# Side-chain swaps in a minibinder against a hemerythrin family protein

The target is a hemerythrin family protein from a Rhodocyclaceae bacterium.

Target sequence: MPKPIRWNDSMLTGIEEIDRQHRVLVSTLNEVIAHLPDGASDELAERITRDLLSYTLYHFDAEQGLMHTFGYIDACGDDAARHLAQHQAFSERVEALRDQINRGEILDLTQVVRFLQKWLVGHIMNTDLRFGEFVRRERGGVGGSR

Starting binder: MSSKEFEKVYDAIYKIIEDMKKNGEPITFESVAKEFIKFLKKNGIPESPTIFNLAQMRLMGFLKEQ

Structure prediction before any mutation:
């Protein structure tokens, strides 16, 4: 199992719904890392991994809805397109992994957790923060006589 | 939290939501959290943000499946 994610304030986008969902993903990954090696049943391990993958897809849907609500697509077309492409590419991989679990195929769940952890931290730090910066500029309108 | 407690907690979240669905009760984070707090107290398990994040993850998964 990989090392747990150490949450810190540099991961905050400033968008409450997104930050809350990131906390759910990170804390759940850390619980999986802490407990699955130490005698979790195969059924628990598969169930919580499937739920974690499903929550990731829910999170993408919610984030994309907020990108539309805040006008990110229209204001930052190139950045938004790259952001959406990352979601699409990763969603395809997540769906494939979830389908394997549902078919009862043997997966190395340690590798699934490592894969999801690495991708999630990278996505937050490199892509979600850019969207967060855009929203902060829009809400921080005190300096926003543009 | 031990690994046995972790499994018991996660199973309880599933059962709470299943029972609410069967009984026709409103399924929201507030209603699930209320029942989950009763479970934690009955079993001597301290509340934490981490434990409620597990409940929120399962709830959102359930709602997406409907």
């Amino acid at each position: 199992m990989p090392k747990p994610i150490r949450w810190n304030d540099s991961m905050l986008t400033g968008i409450e719904e997104i930050d809350r969902q990131h906390r759910v993903l990170v804390s759940t990954l850390n619980e999986v890392i802490a407990h699955l090696p130490d005698g979790a049943s195969d059924e628990l391990a598969e169930r919580i991994t499937r739920d974690l993958l499903s929550y990731t897809l829910y999170h993408f849907d919610a984030e994309q809805g907020l990108m539309h609500t805040f006008g990110y697509i229209d204001a930052c077309g190139d950045d938004a397109a790259r952001h959406l492409a990352q979601h699409q590419a990763f969603s395809e991989r997540v769906e494939a992994l979830r389908d394997q679990i549902n078919r009862g195929e043997i997966l190395d769940l340690t590798q699934v957790v490592r894969f999801l952890q690495k991708w999630l931290v990278g996505h937050i730090m490199n892509t979600d923060l850019r969207f967060g910066e855009f929203v902060r500029r829009e809400r921080g309108g005190v300096g926003g006589s543009r | 939290m031990s690994s046995k407690e972790f499994e018991k907690v996660y199973d309880a979240i599933y059962k709470i939501i299943e029972d609410m669905k069967k009984n026709g009760e409103p399924i929201t984070f507030e209603s699930v959290a209320k029942e989950f707090i009763k479970f934690l107290k009955k079993n001597g398990i301290p509340e934490s943000p981490t434990i409620f994040n597990l409940a929120q993850m399962r709830l959102m998964g359930f709602l997406k499946e409907q």

All structures and outcomes below come from a structure prediction model, and real binding may differ.

## 1. F6L+E7M+T50F+Q56M

In the starting binder, F6 rests against target E31, H35, L44 and I48, while E7 hydrogen-bonds to target S41 and touches L44. Binder T50 and Q56 meet target E31 and V24, respectively.

The four swaps are predicted to weaken binding. F50 spreads over target T28, E31, V32 and H35, and M56 adds Y55, but L6 leaves E31 and M7 loses the S41 bond. Hydrogen bonds from binder S3 and Y14 also disappear, so the added nonpolar contact may not repay the polar losses.

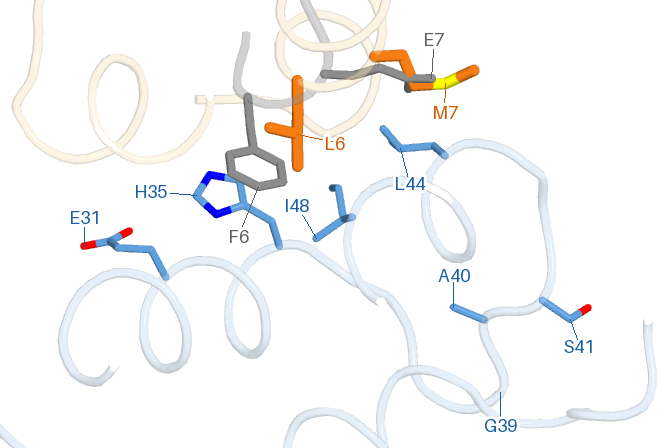
F6L+E7M near target E31, H35, S41, L44 and I48, with old side chains gray, new ones orange and target residues blue. Only one of the repeated predictions is pictured each time, with dashes for its possible hydrogen bonds; the text follows the consensus of the predictions, so the two can differ.

## 2. E7P+D11F+L54Y+R58K

Besides E7, this round changes binder D11 and R58, which form salt bridges with target R47 and D51, and binder L54, which touches target T28.

The design falls far behind in the prediction, and the model cannot place it reliably on the target. Proline may disturb the binder's first helix, and phenylalanine cannot pair with an arginine's charge as aspartate does, but neither explanation is tested alone.

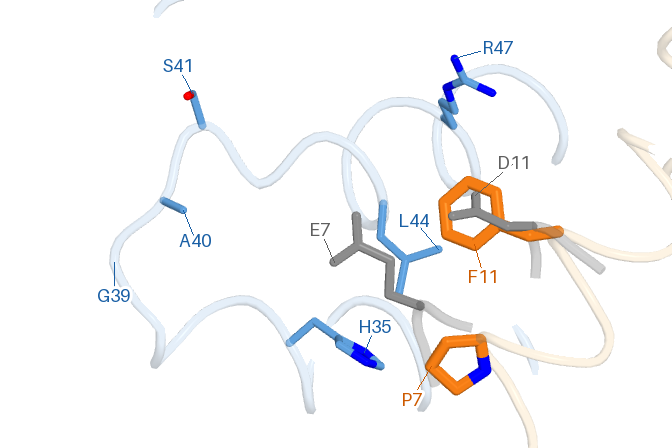
E7P+D11F with target H35, S41, L44 and R47.

## 3. Y14L+N53Y

Binder Y14 lies against target R47 and hydrogen-bonds to D51. Binder N53 touches target V24 and hydrogen-bonds to S27.

This pair is predicted to destabilize the complex. L14 keeps the R47 contact and Y53 covers target R23, V24 and S27, but both hydrogen bonds are gone, which may account for the setback.

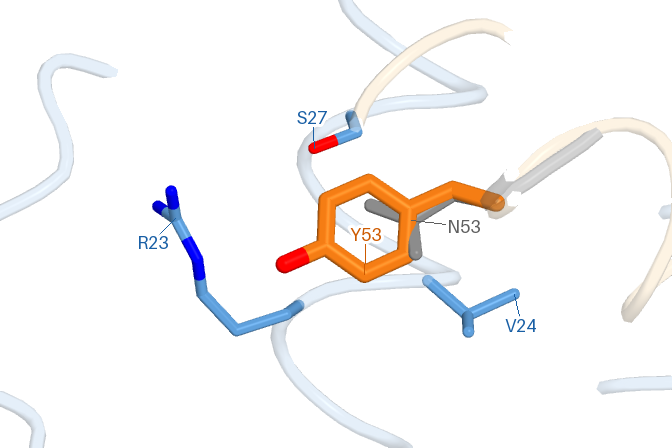
N53Y beside target R23, V24 and S27.

## 4. G61A+K64H

Binder G61 has no lasting contact with the target, and binder K64 forms a salt bridge with target D61.

The swaps are predicted to strengthen binding, and this design becomes the parent. A61 touches target D51, while H64 lies against target L57 and Y58 and hydrogen-bonds to D61. Binder E65 also gains a hydrogen bond to target S54. Alanine generally favors a helix more than glycine does, and the histidine ring adds packing while keeping a polar link, so either swap could contribute.

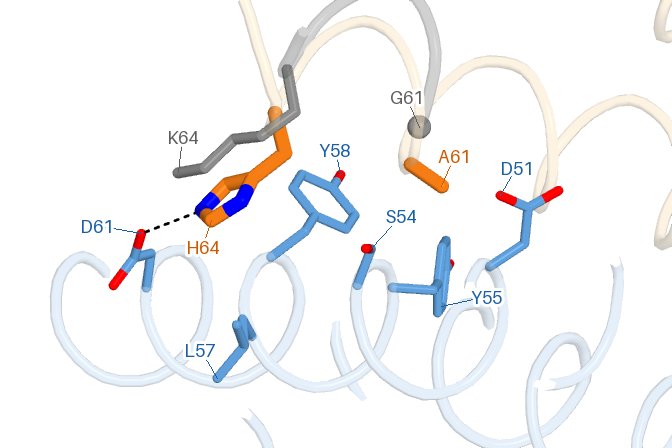
G61A+K64H with target D51, S54, Y55, L57, Y58 and D61.

## 5. S2L+E7T+A61Q+E65Q

In the new parent, S2 only grazes target H35, E7 bonds to target S41, and A61 touches target D51. Binder E65 bonds to target S54 but also sits near the like charge of D51.

The model predicts a large loss of binding strength. L2 reaches target E31, H35 and L44, and Q61 bonds to the D51 backbone and touches Y55. However, T7 loses S41, Q65 has no steady partner, and binder S3 and F6 let go of H35. Loosening at both ends of the interface may outweigh the gains.

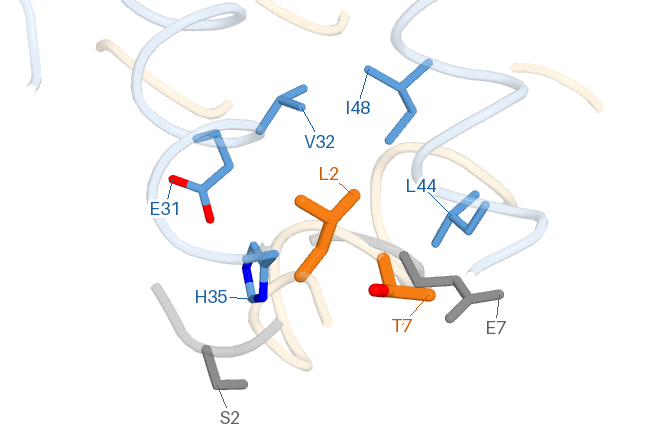
S2L+E7T near target E31, V32, H35, L44 and I48, with the old binder superimposed on the new pose.

## 6. R58N+E65Q

Binder R58 lies against target D51 and pairs with its charge, while binder E65 bonds to target S54.

Together the swaps are predicted to destabilize the complex severely. The shorter N58 hardly reaches D51, and binder F6, E7 and M57 each lose contact with part of the target. Q65 keeps the S54 bond. Lost coverage of D51 is a plausible cause, though E65Q has now featured in two large setbacks and the glutamate's charge may matter too.

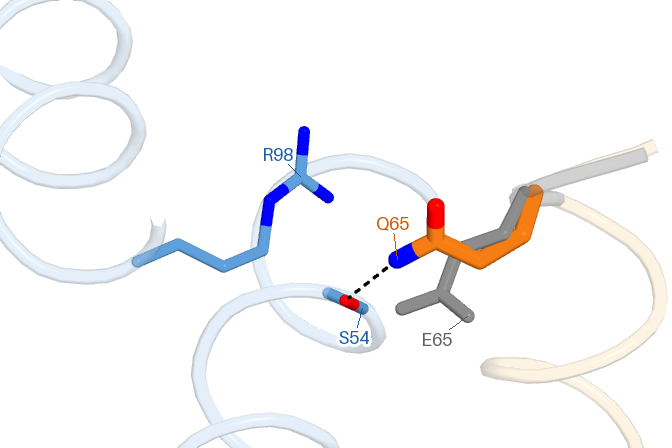
E65Q with target S54 and R98.

## 7. Y14F+A61L

In this parent, Y14 rests on target R47 and A61 on target D51.

The variant comes out behind in the prediction. F14 only brushes R47, and L61 extends across target D51, S54 and Y55. Meanwhile, binder M57, R58 and H64 lose packing against target I48, D51 and L57, respectively. The larger leucine may hold its helix slightly away from the target.

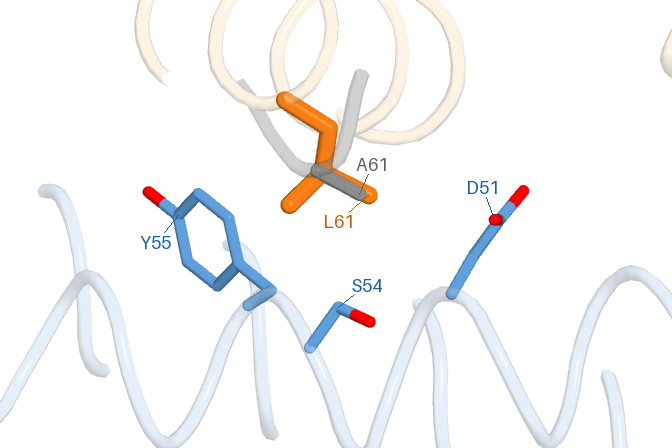
A61L against target D51, S54 and Y55.

## 8. N53D+H64A

Binder N53 touches target V24 and bonds to S27. Binder H64 covers target L57 and Y58 and bonds to D61.

Weaker binding is predicted. D53 preserves the asparagine's contacts, whereas A64 no longer engages the target. Removal of the ring is the likelier cause, although the new charge at position 53 could also carry a cost.

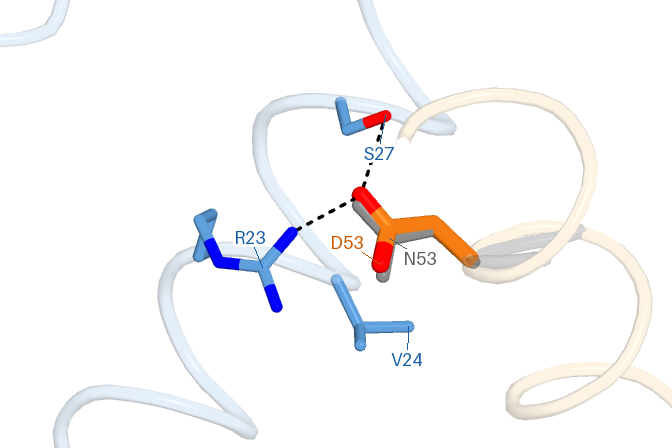
N53D beside target R23, V24 and S27.

## 9. M1F+E7N

Binder M1 makes a backbone hydrogen bond to target H35, and E7 contacts target S41 and L44.

The prediction puts this pair behind the parent. F1 keeps the backbone bond and adds target E31, while N7 stays on L44 and trades S41 for the backbone of target G39. Binder S3, F6 and M57 lose some packing, but the contacts offer no clear explanation.

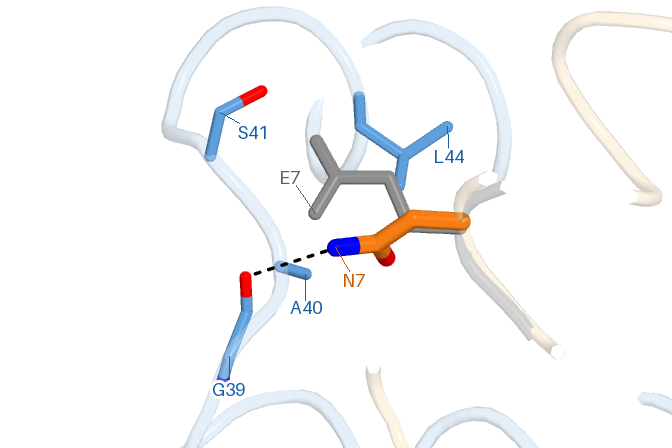
E7N with target G39, A40, S41 and L44.

## 10. S2T+M60Y+A61N+H64L

Binder S2 skims target H35, M60 lies across target Y55 and Y58, and A61 touches target D51. Binder H64 meets target L57, Y58 and D61.

These swaps are predicted to destabilize the complex. T2 remains peripheral, and N61 hydrogen-bonds to target D51 and Y55. Y60 retains only target Y55, L64 retains only target Y58, and binder E65 loses its S54 bond. The new hydrogen bonds apparently do not make up for thinner packing.

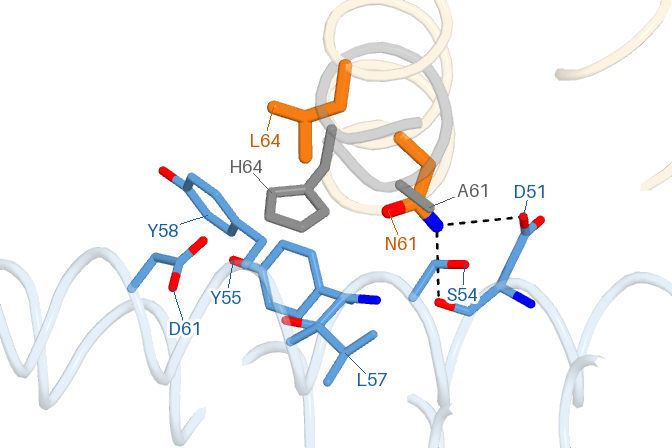
A61N+H64L with target D51, S54, Y55, L57, Y58 and D61.

## 11. Y14I+A61G

This round returns to binder Y14, on target R47, and binder A61, on target D51.

Binding is predicted to weaken. I14 makes only glancing contact with R47, as does G61 with target D51 and S54. The result fits a useful role for alanine's methyl group, but the simultaneous loss of the tyrosine leaves that uncertain.

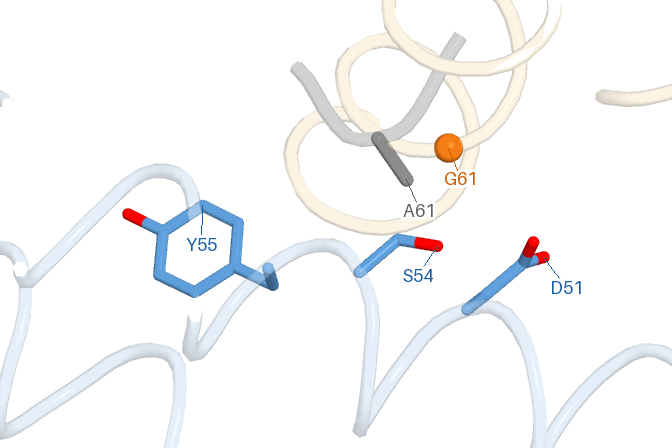
A61G near target D51, S54 and Y55.

## 12. F6Y+E7D+T50D+A61M

Binder F6 sits among target E31, H35, L44 and I48, and E7 bonds to target S41. Binder T50 and A61 touch target E31 and D51, respectively.

The variant trails the parent by a wide margin in the prediction. Y6 keeps the same neighbors, D7 loses S41, and M61 moves from D51 to target S54, Y55 and Y58. D50 bonds to target S27 but brings a negative charge close to E31. That repulsion and the bulk at position 61 are both plausible costs.

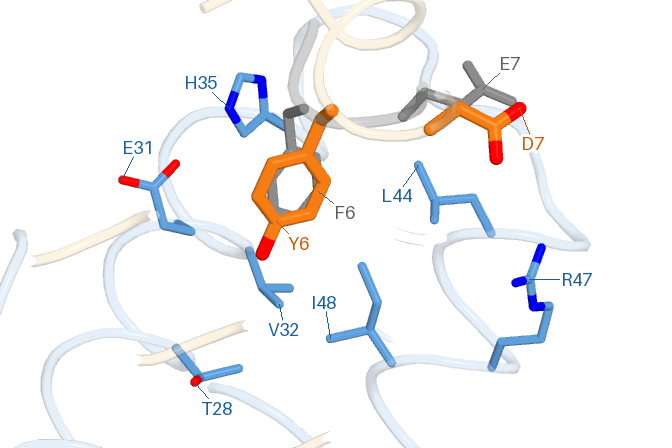
F6Y+E7D with target E31, H35, L44, R47 and I48.

## 13. F6L+Q56E

Binder F6 contacts target E31, H35, L44 and I48, while binder Q56 touches only target V24.

The pair is predicted to stabilize the complex and is carried forward as the new parent. L6 keeps H35, L44 and I48. E56 stays on V24, forms a salt bridge with target R20 and hydrogen-bonds to target Y55. Binder E65 gains salt bridges with target R50 and R98, although E7 loses its S41 bond and Y14 leaves R47. The new charge pairs are the likeliest benefit. F6L also appeared in the setback of round 1, and its own effect remains unresolved.

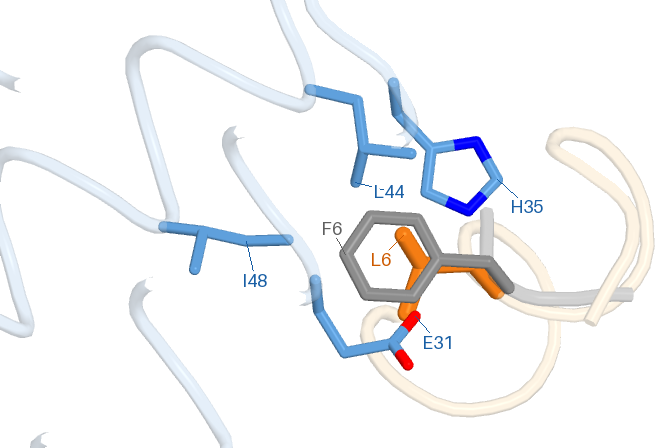
F6L among target E31, H35, L44 and I48.

## 14. T50S+A61Y

In the current parent, T50 lightly touches target S27 and E31, and A61 sits against target D51 and S54.

A marked weakening of binding is predicted. S50 behaves much like the threonine, but Y61 keeps only S54. Binder R58 and H64 lose packing on target D51 and L57, and binder E56 loses its Y55 bond. The tyrosine is probably too large for this close approach between helices.

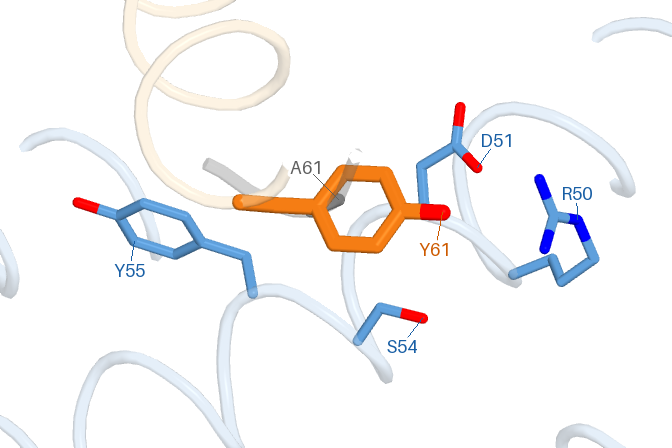
A61Y with target R50, D51, S54 and Y55.

## 15. S3P+Y10E+T50L+N53L

Binder S3 and N53 hydrogen-bond to target H35 and S27, respectively, and T50 grazes target S27 and E31. Binder Y10 covers target L44 and I48 and bonds to D51.

This design comes out far behind in the prediction, with no dependable bound arrangement. The swaps remove hydrogen-bonding side chains and replace a ring on a nonpolar patch with an acid that could repel target D51. Their separate effects cannot be distinguished.

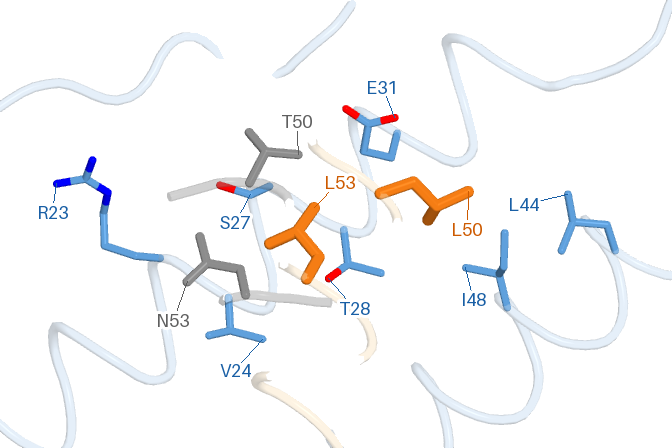
T50L+N53L near target V24, S27, T28 and E31.

## 16. K21E+F36L+R58Y+H64Y

Binder K21 and F36 have no sustained target contact. Binder R58 forms a salt bridge with target D51, and binder H64 touches target L57 and Y58 and bonds to D61.

The combination comes out ahead in the prediction and is kept. Binder Y58 lies against D51 without a salt bridge, and Y64 covers target L57 and Y58 without the D61 bond. Binder A61 gains target Y55, and E65 no longer sits close to the charge of D51, though E56 loses its Y55 bond. Broad packing may matter more than polar pairing at positions 58 and 64. E21 and L36 remain off the interface, so any effect of theirs is probably indirect.

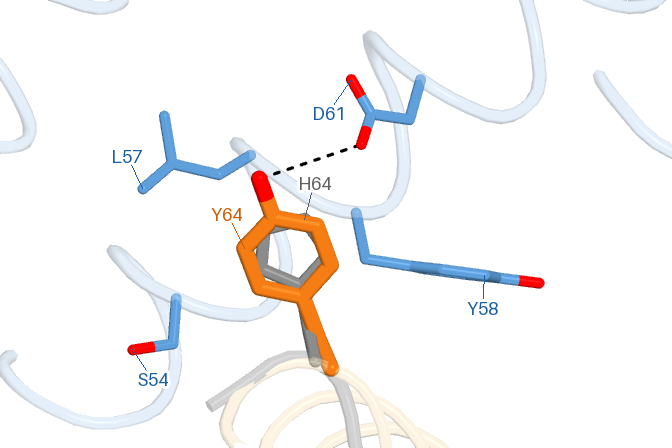
H64Y with target S54, L57, Y58 and D61.

## Final design and what the predictions favor

The best design is that of round 16, which carries F6L+K21E+F36L+Q56E+R58Y+G61A+K64Y relative to the start. It comes out far ahead of the starting binder in the prediction, with a confidently modelled interface.

Final binder: MSSKELEKVYDAIYKIIEDMEKNGEPITFESVAKELIKFLKKNGIPESPTIFNLAEMYLMAFLYEQ

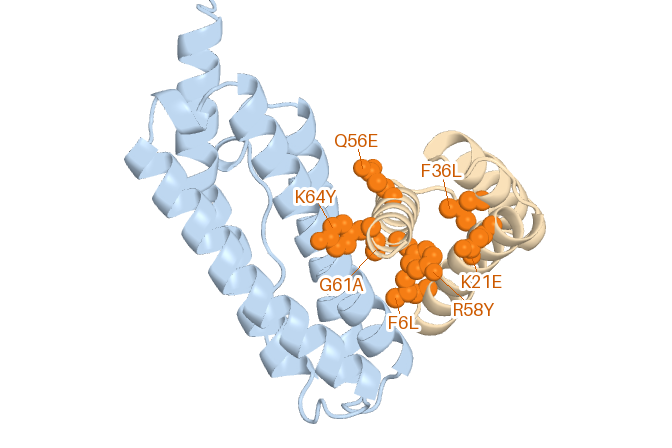
The final complex, with the target pale blue, the binder pale orange and side chains that differ from the start as orange spheres.

Because every round combines swaps, the preferences at single positions are inferences. On the binder's first helix, the predictions favor nonpolar coverage of target L44 and I48 by L6 and Y10. Polar links surround this patch, running from binder S3 to target H35 and D38, from Y10 to D51, and from D11 to R47. Every variant replacing binder E7 or Y14 falls behind, though in the final design E7 only touches L44 and Y14 has no steady contact.

On the third helix, binder M57 lies among target V24, T28, D51, L52 and Y55, and M60 spans target Y55 and Y58. The predictions favor a hydrogen-bonding residue at 53 for target S27, and glutamates at 56 and 65 facing target R20 and the R50 and R98 pair. They also favor a side chain at 58 large enough to cover target D51, alanine at 61, and a ring at 64 over target L57 and Y58.

The changes to avoid, by these predictions, are glycine or anything larger than alanine at 61, loss of the ring at 10 or 64, and removal of the charge at 65. Proline in the first helix and an acid at 50, beside target E31, also appear only in designs that fall far behind.